User: The target is an antibiotic biosynthesis monooxygenase from Amycolatopsis, possibly one domain of it: MTALVMCFELKRPVDESLRIALERWLEVARTVPGFVRFSFDASDTEAIATLVVDDPAVVDAINVAVGTTTWVDDNVGPYLARLPHVVQGEPIVESAAIG
The starting binder is a nanobody, numbered sequentially along its chain: QVQLVESGGGLVQPGGRLRLSCAASGFPGRIWFVQWYRQSPGTERELVAAIAIRGGMTDYGDSVKGRFTISRDNAKTTVYLEMNSLKPEDTATYYCSAFKNFRQYWGRGTQVTVSS

Predicted complex (target, then binder):
Amino acid sequence: MTALVMCFELKRPVDESLRIALERWLEVARTVPGFVRFSFDASDTEAIATLVVDDPAVVDAINVAVGTTTWVDDNVGPYLARLPHVVQGEPIVESAAIG
Amino acid sequence: QVQLVESGGGLVQPGGRLRLSCAASGFPGRIWFVQWYRQSPGTERELVAAIAIRGGMTDYGDSVKGRFTISRDNAKTTVYLEMNSLKPEDTATYYCSAFKNFRQYWGRGTQVTVSS
């Protein structure tokens, strides 16, 4: 199980357009075998996206299902003040609420 | 097959210059950004520089700011790291990394040695 985390510094706040785009992406991504969970949390100036998948190859399947390999650049990129910080790891502790 | 290939490493004297290259091939669609990392034995990898392939936004680690310059040639899908005023503490294996849609790809690295 792999956690993929992107930390964003925003030059403008998340708005309705980005929220809708994220919801549409999630509607597709959650149908892919090996998808575990996704969250996008934001303040006016920062955001964190977390994608948890069974293994990194699931990300390739999500990109196929979404139909583009540039989704994050195209949709989140315009909001960013700087290039994101990326962390890849494993979930160490998480709630048992899914199950 | 996705590949990142670093080149341009070598042995240089303090105060010297090197130019590293990172050639990307086999990527389906556009790479968002490329980063250079470095690692000395016994240390964690340290971000050196980053560049967005589109728009050209750059970022640098504090220890190299003003001495290193990252640039790109989008026609050849190549990213460069110009290293000036090299110091013994710049001795490390330098890795390029490409990021695209929640996927991070790594090259095998190139050695830079700055002899005191």
What is the site like?

Advisor: The target's strands supply a hydrophobic surface including Leu4, Met6, Phe38, Leu51 and Val86. Around it lie helices bearing acidic Asp60, Asp73 and Asp74, a loop containing Thr69, and another carrying Arg82, Leu83 and Pro84. All structures and changes in binding here are predictions, not measurements.

User: What happens with lysine in place of the binder's Trp32? This CDR1 tryptophan rests against the target's Met6, Val72, Asp73, Leu80 and Pro84.

Advisor: Predicted affinity decreases sharply, and no reliable binding pose emerges. A flexible, positive side chain probably suits this largely hydrophobic patch poorly, even with Asp73 nearby.

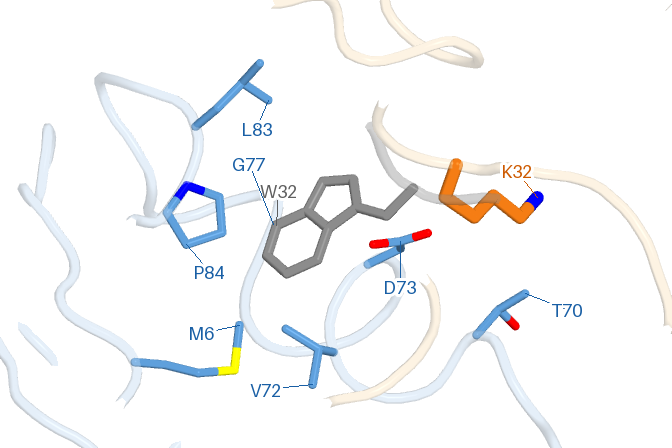
Lysine in place of Trp32 near the target's Met6, Val72 and Asp73, with the old side chain gray, the new one orange and target residues blue. These views use one predicted model apiece and draw its polar contacts as dashes; a bond that most other predictions lack is treated as absent in the text.

User: And valine in place of Ala50, a CDR2 residue that just grazes the target's Leu83?

Advisor: The change is predicted to be damaging, and the binder's placement becomes uncertain. So faint a contact explains little, though a branched side chain may crowd its neighbours.

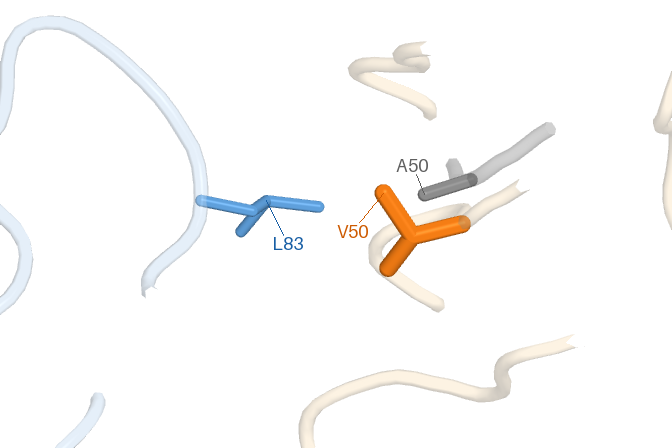
Valine in place of Ala50, beside the target's Leu83.

User: In CDR3, Arg103 lies against the target's Val59 and forms a salt bridge with Asp60. What about lysine there?

Advisor: It is predicted to be tolerated, with no real gain, so the starting design stays. Lysine keeps the salt bridge but loses Val59, while the binder's Asn101 gives up some contacts and Trp32 gains a hydrogen bond to the target's Asp73. The positive charge seems to matter more than which residue carries it.

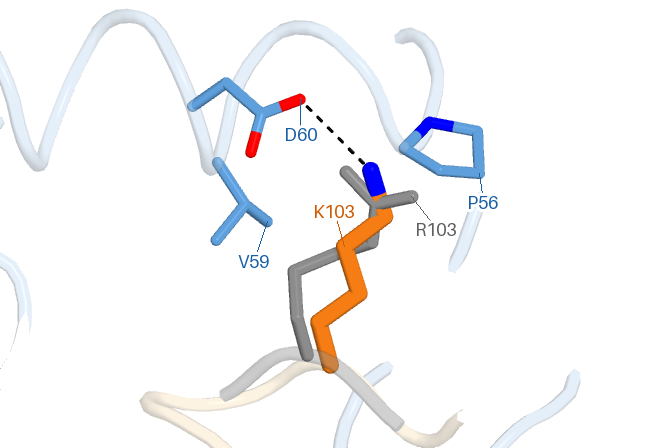
Lysine in place of Arg103, with the target's Pro56, Val59 and Asp60.

User: Its neighbour Phe102 nestles among the target's Leu4, Met6, Phe38, Ala49, Leu51 and Val72. How does isoleucine fare in its place?

Advisor: Predicted affinity is about the same, and the change is not kept. Isoleucine reaches only Met6 and Val59, and some hydrogen bonds to the target's Thr68 and Thr69 disappear. The contacts don't explain why this costs so little, but the pocket apparently accepts a nonaromatic hydrophobic residue.

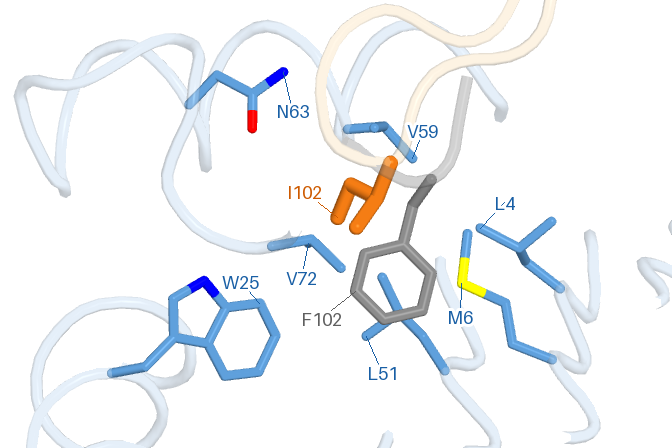
Isoleucine in place of Phe102, with target residues including Met6, Leu51 and Val59.

User: One candidate puts leucine in place of Gly29, serine in place of Arg30, aspartate in place of Phe33 and glycine in place of Tyr105. On the target, Gly29 brushes Thr69, Arg30 touches Thr70 and pairs with Asp73 and Asp74, Phe33 covers Leu83 and Pro84, and Tyr105 skims Asp60. What follows?

Advisor: The modelled interface deteriorates severely, leaving no dependable pose. Removing salt bridges and setting a charge against hydrophobic residues could both hurt, but no change can be blamed individually.

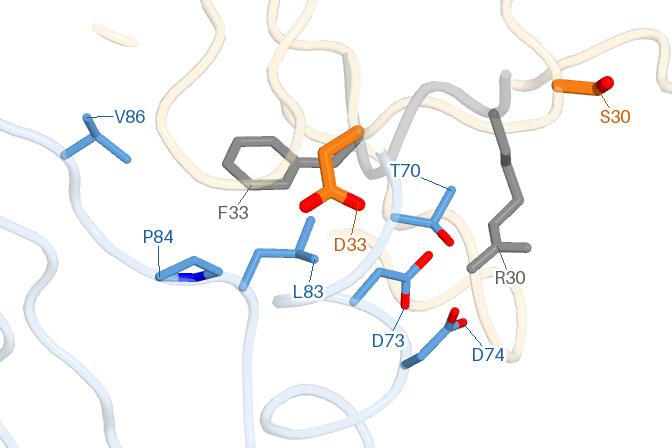
Serine in place of Arg30 and aspartate in place of Phe33, laid onto the earlier design's pose near the target's Asp73, Asp74, Leu83 and Pro84.

User: What about lysine in place of Asn101? This CDR3 asparagine hydrogen-bonds to the target's Asn63 and to the backbone of Thr68, Thr69, Trp71 and Val72.

Advisor: Predicted affinity decreases steeply, and the complex cannot be modelled with confidence. A short polar group fits closely against that backbone, and lysine is probably too long to reproduce the arrangement.

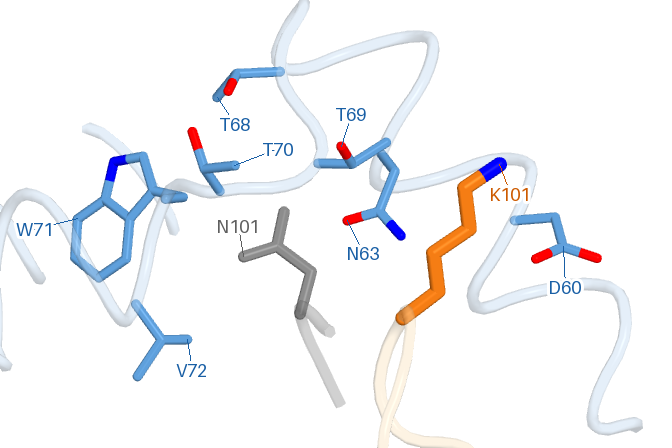
Lysine in place of Asn101, near the target's Asn63, Thr69, Trp71 and Val72.

User: Suppose leucine in place of Gly29 comes with tyrosine in place of Arg54, serine in place of Asp59 and tryptophan in place of Phe102. Gly29 is near the target's Thr69 and Phe102 in its pocket, while Arg54 and Asp59, in CDR2, pair with its Asp74 and Arg82 respectively.

Advisor: That combination is predicted to be very damaging, with no trustworthy pose. Lost charge pairs or an overfilled pocket are plausible causes, though these cannot be separated from each other or from the leucine.

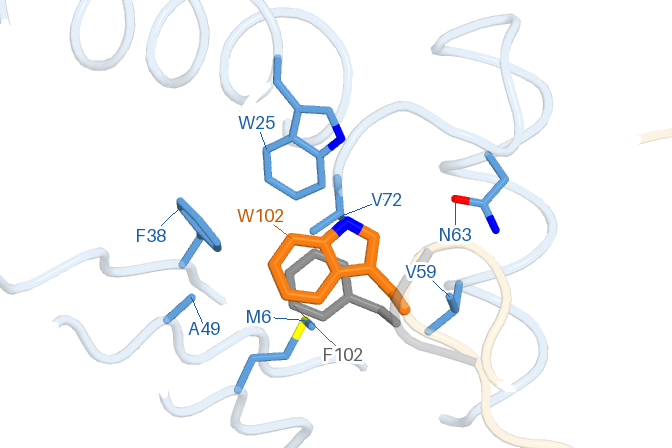
Tryptophan in place of Phe102, among the target's Met6, Trp25, Phe38 and Val72.

User: How about just methionine in place of Phe102, in that same hydrophobic pocket?

Advisor: The modelled interface holds about level, and phenylalanine stays. Methionine touches the target's Leu4, Trp25, Leu51 and Val72, with small contact gains and losses elsewhere. Its flexible, nonpolar chain presumably adapts to the space.

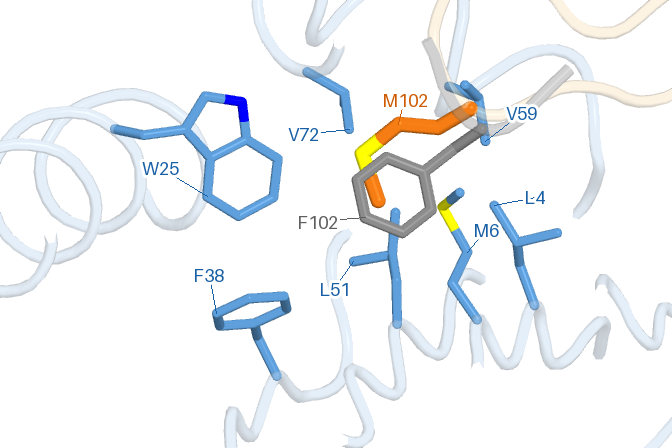
Methionine in place of Phe102, with the target's Leu4, Trp25, Leu51 and Val72.

User: Also in CDR3, Phe99 leans on the target's Met6 and Val86. What does isoleucine in its place do?

Advisor: Predicted affinity increases, making this the best design so far. Isoleucine keeps Val86 and lets go of Met6. The binder's Asn101 now packs against the target's Val72, although hydrogen bonds to Thr68 and Thr69 are lost. A smaller hydrophobic residue may let the loop settle better, but the contacts alone don't account for the gain.

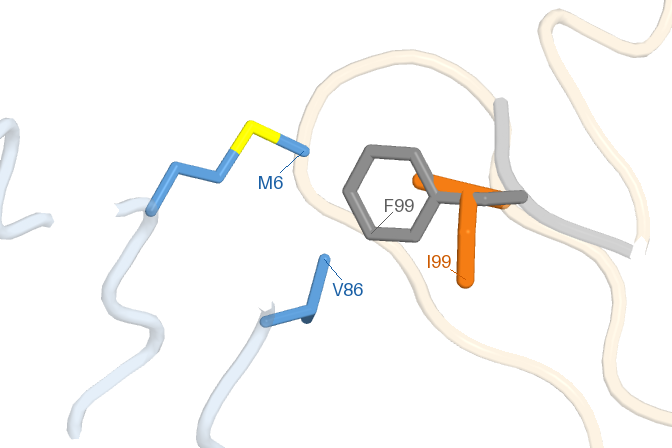
Isoleucine in place of Phe99, with the target's Met6 and Val86.

User: With Ile99 carried forward, consider glutamine in place of Gly29, aspartate in place of Trp32, tyrosine in place of Phe33 and isoleucine in place of Arg54. The aromatic pair covers the target's patch around Val72 and Pro84, while Gly29 and Arg54 only brush Thr69 and Asp73 respectively.

Advisor: Together they are predicted to be tolerated, and are not adopted. The binder's Asp32 touches the target's Thr70 and hydrogen-bonds to the backbone of Asp73. Tyr33 retains Leu83 and Pro84, reaches Val72 and hydrogen-bonds to Asp73, while Gln29 and Ile54 make little contact. Tyrosine may take over part of the tryptophan's job, though nothing isolates that effect.

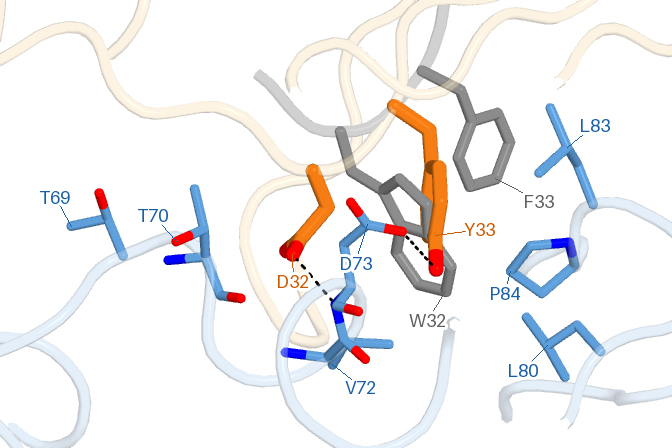
Aspartate in place of Trp32 and tyrosine in place of Phe33, near the target's Thr70, Val72, Asp73 and Pro84.

User: What if the only change is phenylalanine in place of Trp32, which still spans the target's Met6, Val72, Asp73, Leu80 and Pro84?

Advisor: The modelled interface deteriorates. Phenylalanine keeps those contacts except Leu80, so the smaller ring may cover the patch less well in this design.

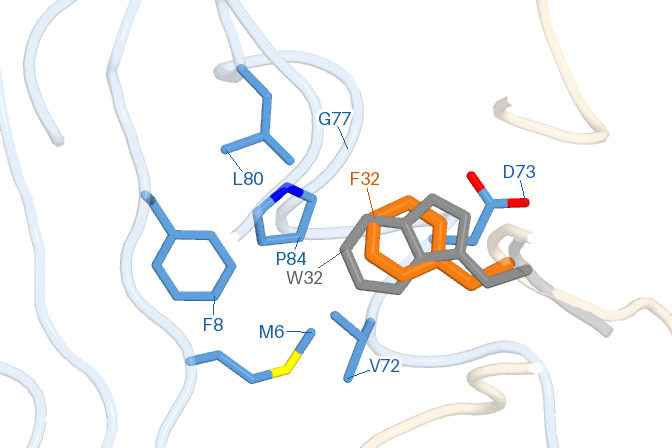
Phenylalanine in place of Trp32, with the target's Met6, Val72, Leu80 and Pro84.

User: Another candidate has threonine in place of Arg30, tyrosine in place of Ile51, tyrosine in place of Asn101 and leucine in place of Phe102. On the target, Arg30 touches Thr70, Ile51 grazes Leu83, Asn101 bonds to Asn63 and nearby backbone, and Phe102 fills the pocket. How does it do?

Advisor: Predicted affinity decreases greatly, with no convincing pose. A bulky ring in the asparagine's close-fitting spot is a reasonable suspect, given the lysine result there, but the other changes could contribute.

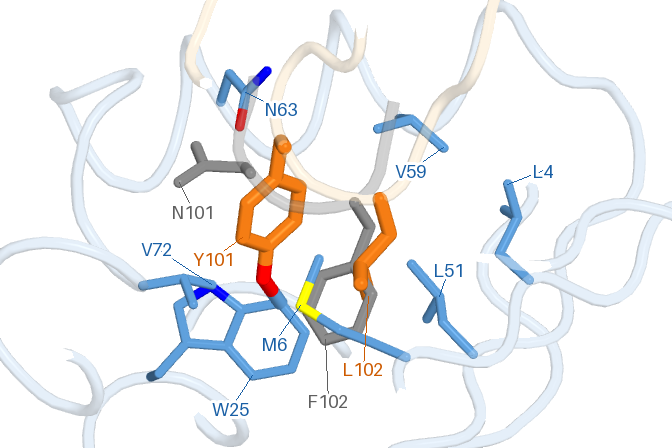
Leucine in place of Phe102 and tyrosine in place of Asn101, near the target's Leu4, Leu51, Asn63 and Val72.

User: And tyrosine in place of Arg54 alone, where arginine makes only marginal contact with the target's Asp73?

Advisor: This is predicted to be damaging. Tyrosine finds no stable partner on the target. Losing a positive charge near the acidic helix may matter, although isoleucine here was tolerated alongside other changes, so charge is not a strict requirement.

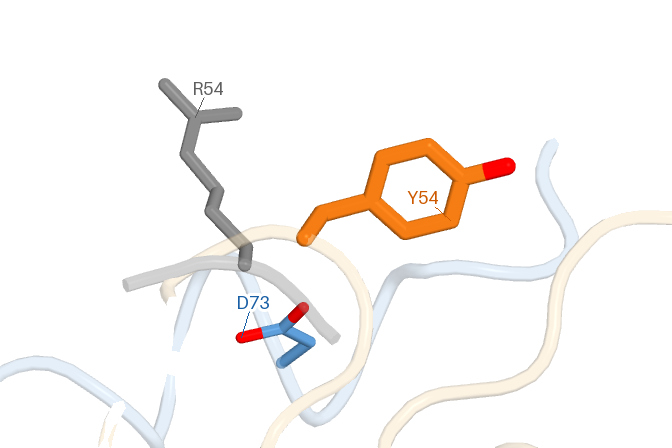
Tyrosine in place of Arg54, with the target's Asp73.

User: What about arginine in place of Trp32, over the patch from the target's Met6 to Pro84?

Advisor: The modelled interface deteriorates drastically, and no pose is well supported. As with lysine, a long, positive side chain seems ill suited to this mostly nonpolar surface.

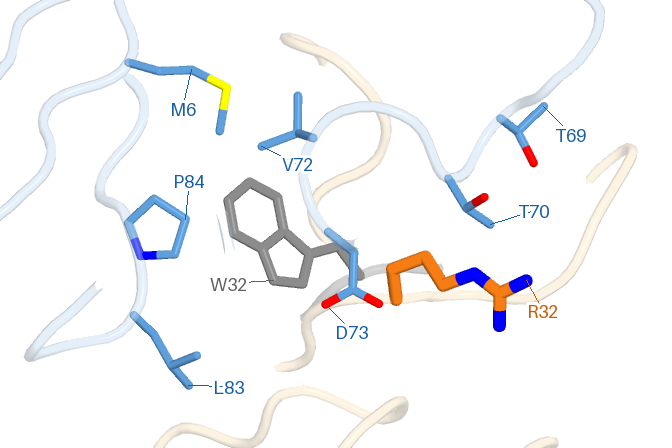
Arginine in place of Trp32, near the target's Met6, Val72, Asp73 and Pro84.

User: How does lysine fare in place of Arg54, at the fringe of the target's Asp73?

Advisor: Predicted affinity is essentially unchanged, so arginine remains. Lysine lightly touches Asp73 and Asp74, probably preserving a loose electrostatic attraction.

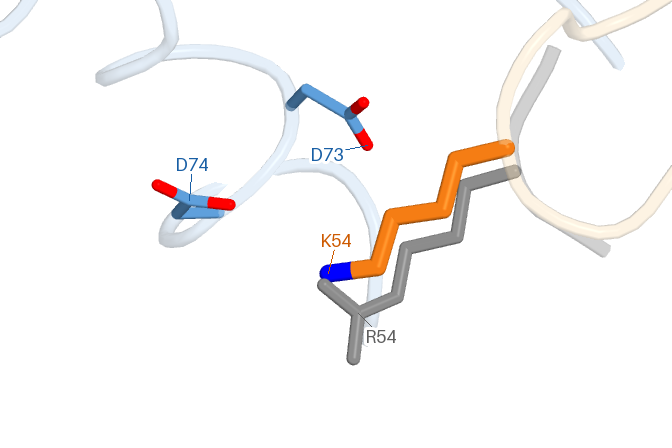
Lysine in place of Arg54, with the target's Asp73 and Asp74.

User: In CDR3, Lys100 sits against the target's Thr69. What happens with glutamine in its place?

Advisor: Predicted affinity increases substantially, and this becomes the best design so far. Glutamine still rests on Thr69, and the binder's Asn101 regains its hydrogen bond to the backbone of the target's Thr68. A neutral amide may suit this uncharged loop better, although such modest contact differences hardly explain so large a gain.

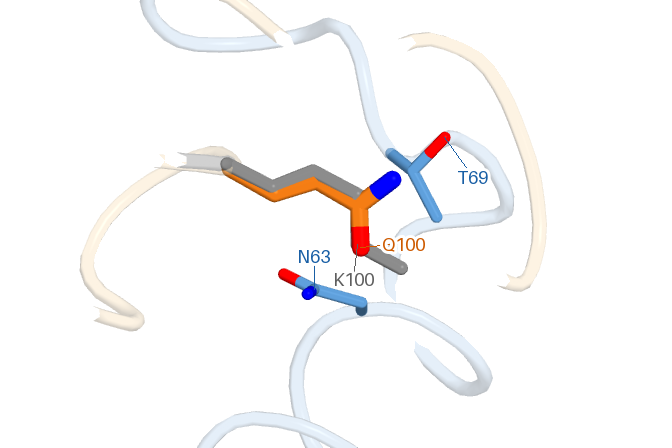
Glutamine in place of Lys100, with the target's Asn63 and Thr69.

User: With Ile99 and Gln100 both kept, what about serine in place of Ala52, a CDR2 residue just within reach of the target's Leu83?

Advisor: It is predicted to be highly damaging. Serine still grazes Leu83, but the binder's Trp32 and Arg54 lose their polar links to the target's Asp73, and Gln100 leaves Thr69. New contacts with the target's Phe8 and Trp71 suggest a shifted fit, perhaps because a hydroxyl sits poorly beside leucine.

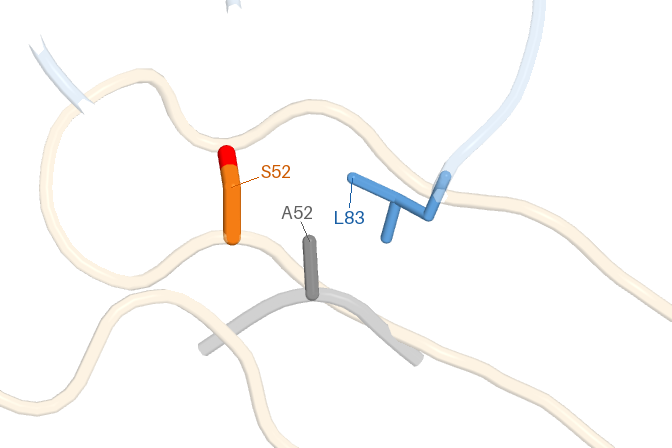
Serine in place of Ala52, beside the target's Leu83.

User: In the best design so far, Trp32 covers its usual patch and also hydrogen-bonds to the target's Asp73. What does phenylalanine in its place do here?

Advisor: This time it is predicted to be tolerated, though it brings no gain and is not kept. The ring holds the target's Met6, Val72, Asp73 and Pro84, losing Leu80 and the hydrogen bond. Its earlier cost apparently depends on the surrounding design, for reasons the contacts don't reveal.

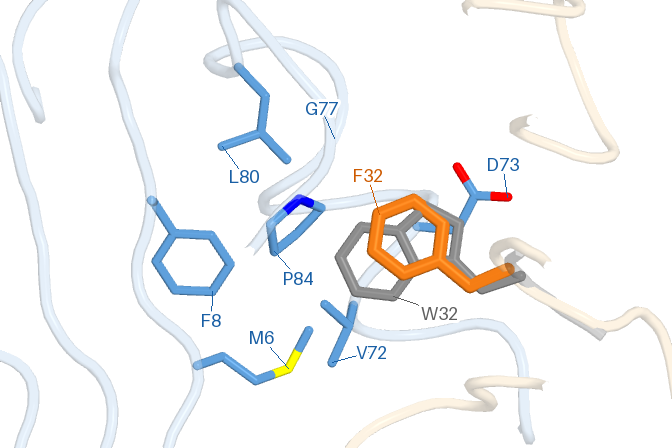
Phenylalanine in place of Trp32, with the target's Met6, Val72, Asp73 and Pro84.

User: Now phenylalanine in place of Trp32 joins arginine in place of Gly55, aspartate in place of Gly56 and aspartate in place of Asn101. Trp32 has those same contacts, neither CDR2 glycine touches the target consistently, and Asn101 bonds to its Asn63 and the backbone from Thr68 to Val72. What is the outcome?

Advisor: The modelled interface improves, and all these changes are kept. The binder's Arg55 forms a salt bridge and a backbone hydrogen bond with the target's Asp73, and lies along Gly77 and Pro78. Asp101 keeps the backbone bonds to Trp71 and Val72 but loses those to Asn63, Thr68 and Thr69. Phe32 packs as before, and Asp56 has no lasting contact. Arg55 is an appealing explanation, but its contribution is not isolated.

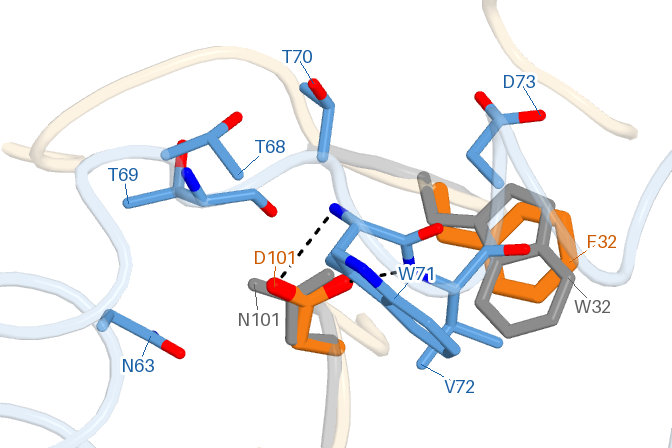
Aspartate in place of Asn101 and phenylalanine in place of Trp32, near the target's Thr69, Trp71, Val72 and Asp73.

User: Which design comes out best overall?

Advisor: That last candidate, which carries Phe32, Arg55, Asp56, Ile99, Gln100 and Asp101. Its interface is confidently modelled, and its predicted affinity is far above that of the start.
Its sequence is: QVQLVESGGGLVQPGGRLRLSCAASGFPGRIFFVQWYRQSPGTERELVAAIAIRRDMTDYGDSVKGRFTISRDNAKTTVYLEMNSLKPEDTATYYCSAIQDFRQYWGRGTQVTVSS

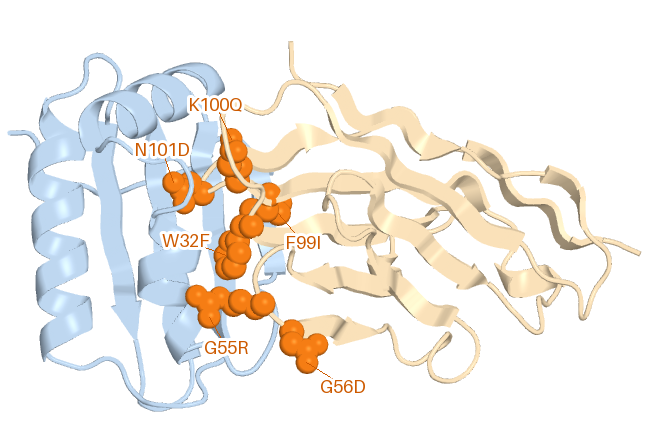
The whole final complex, with the target pale blue, the binder pale orange and side chains that differ from the start as orange spheres.

User: So what does this target want from a binder?

Advisor: The predictions favor a hydrophobic core with matching charges around it. Binder position 102 suits phenylalanine, methionine or isoleucine at the pocket around the target's Met6 and Leu51. Aromatic residues at binder positions 32 and 33 cover the target's Val72, Leu83 and Pro84, and aspartate at 32 is tolerated only in a combination including Tyr33. In CDR3, the predictions prefer isoleucine at 99, glutamine at 100, and a short asparagine or aspartate at 101 to meet the target's backbone at Trp71 and Val72.

At the rim, the favored design sets positive residues at 54 and 55 against the target's Asp73 and Asp74, another at 103 against Asp60, and its own Asp59 against the target's Arg82. The predictions argue against lysine or arginine at binder position 32, lysine and probably other large residues at 101, and tyrosine at 54. They also favor leaving the binder's Ala50 and Ala52 alone, however little these touch the target.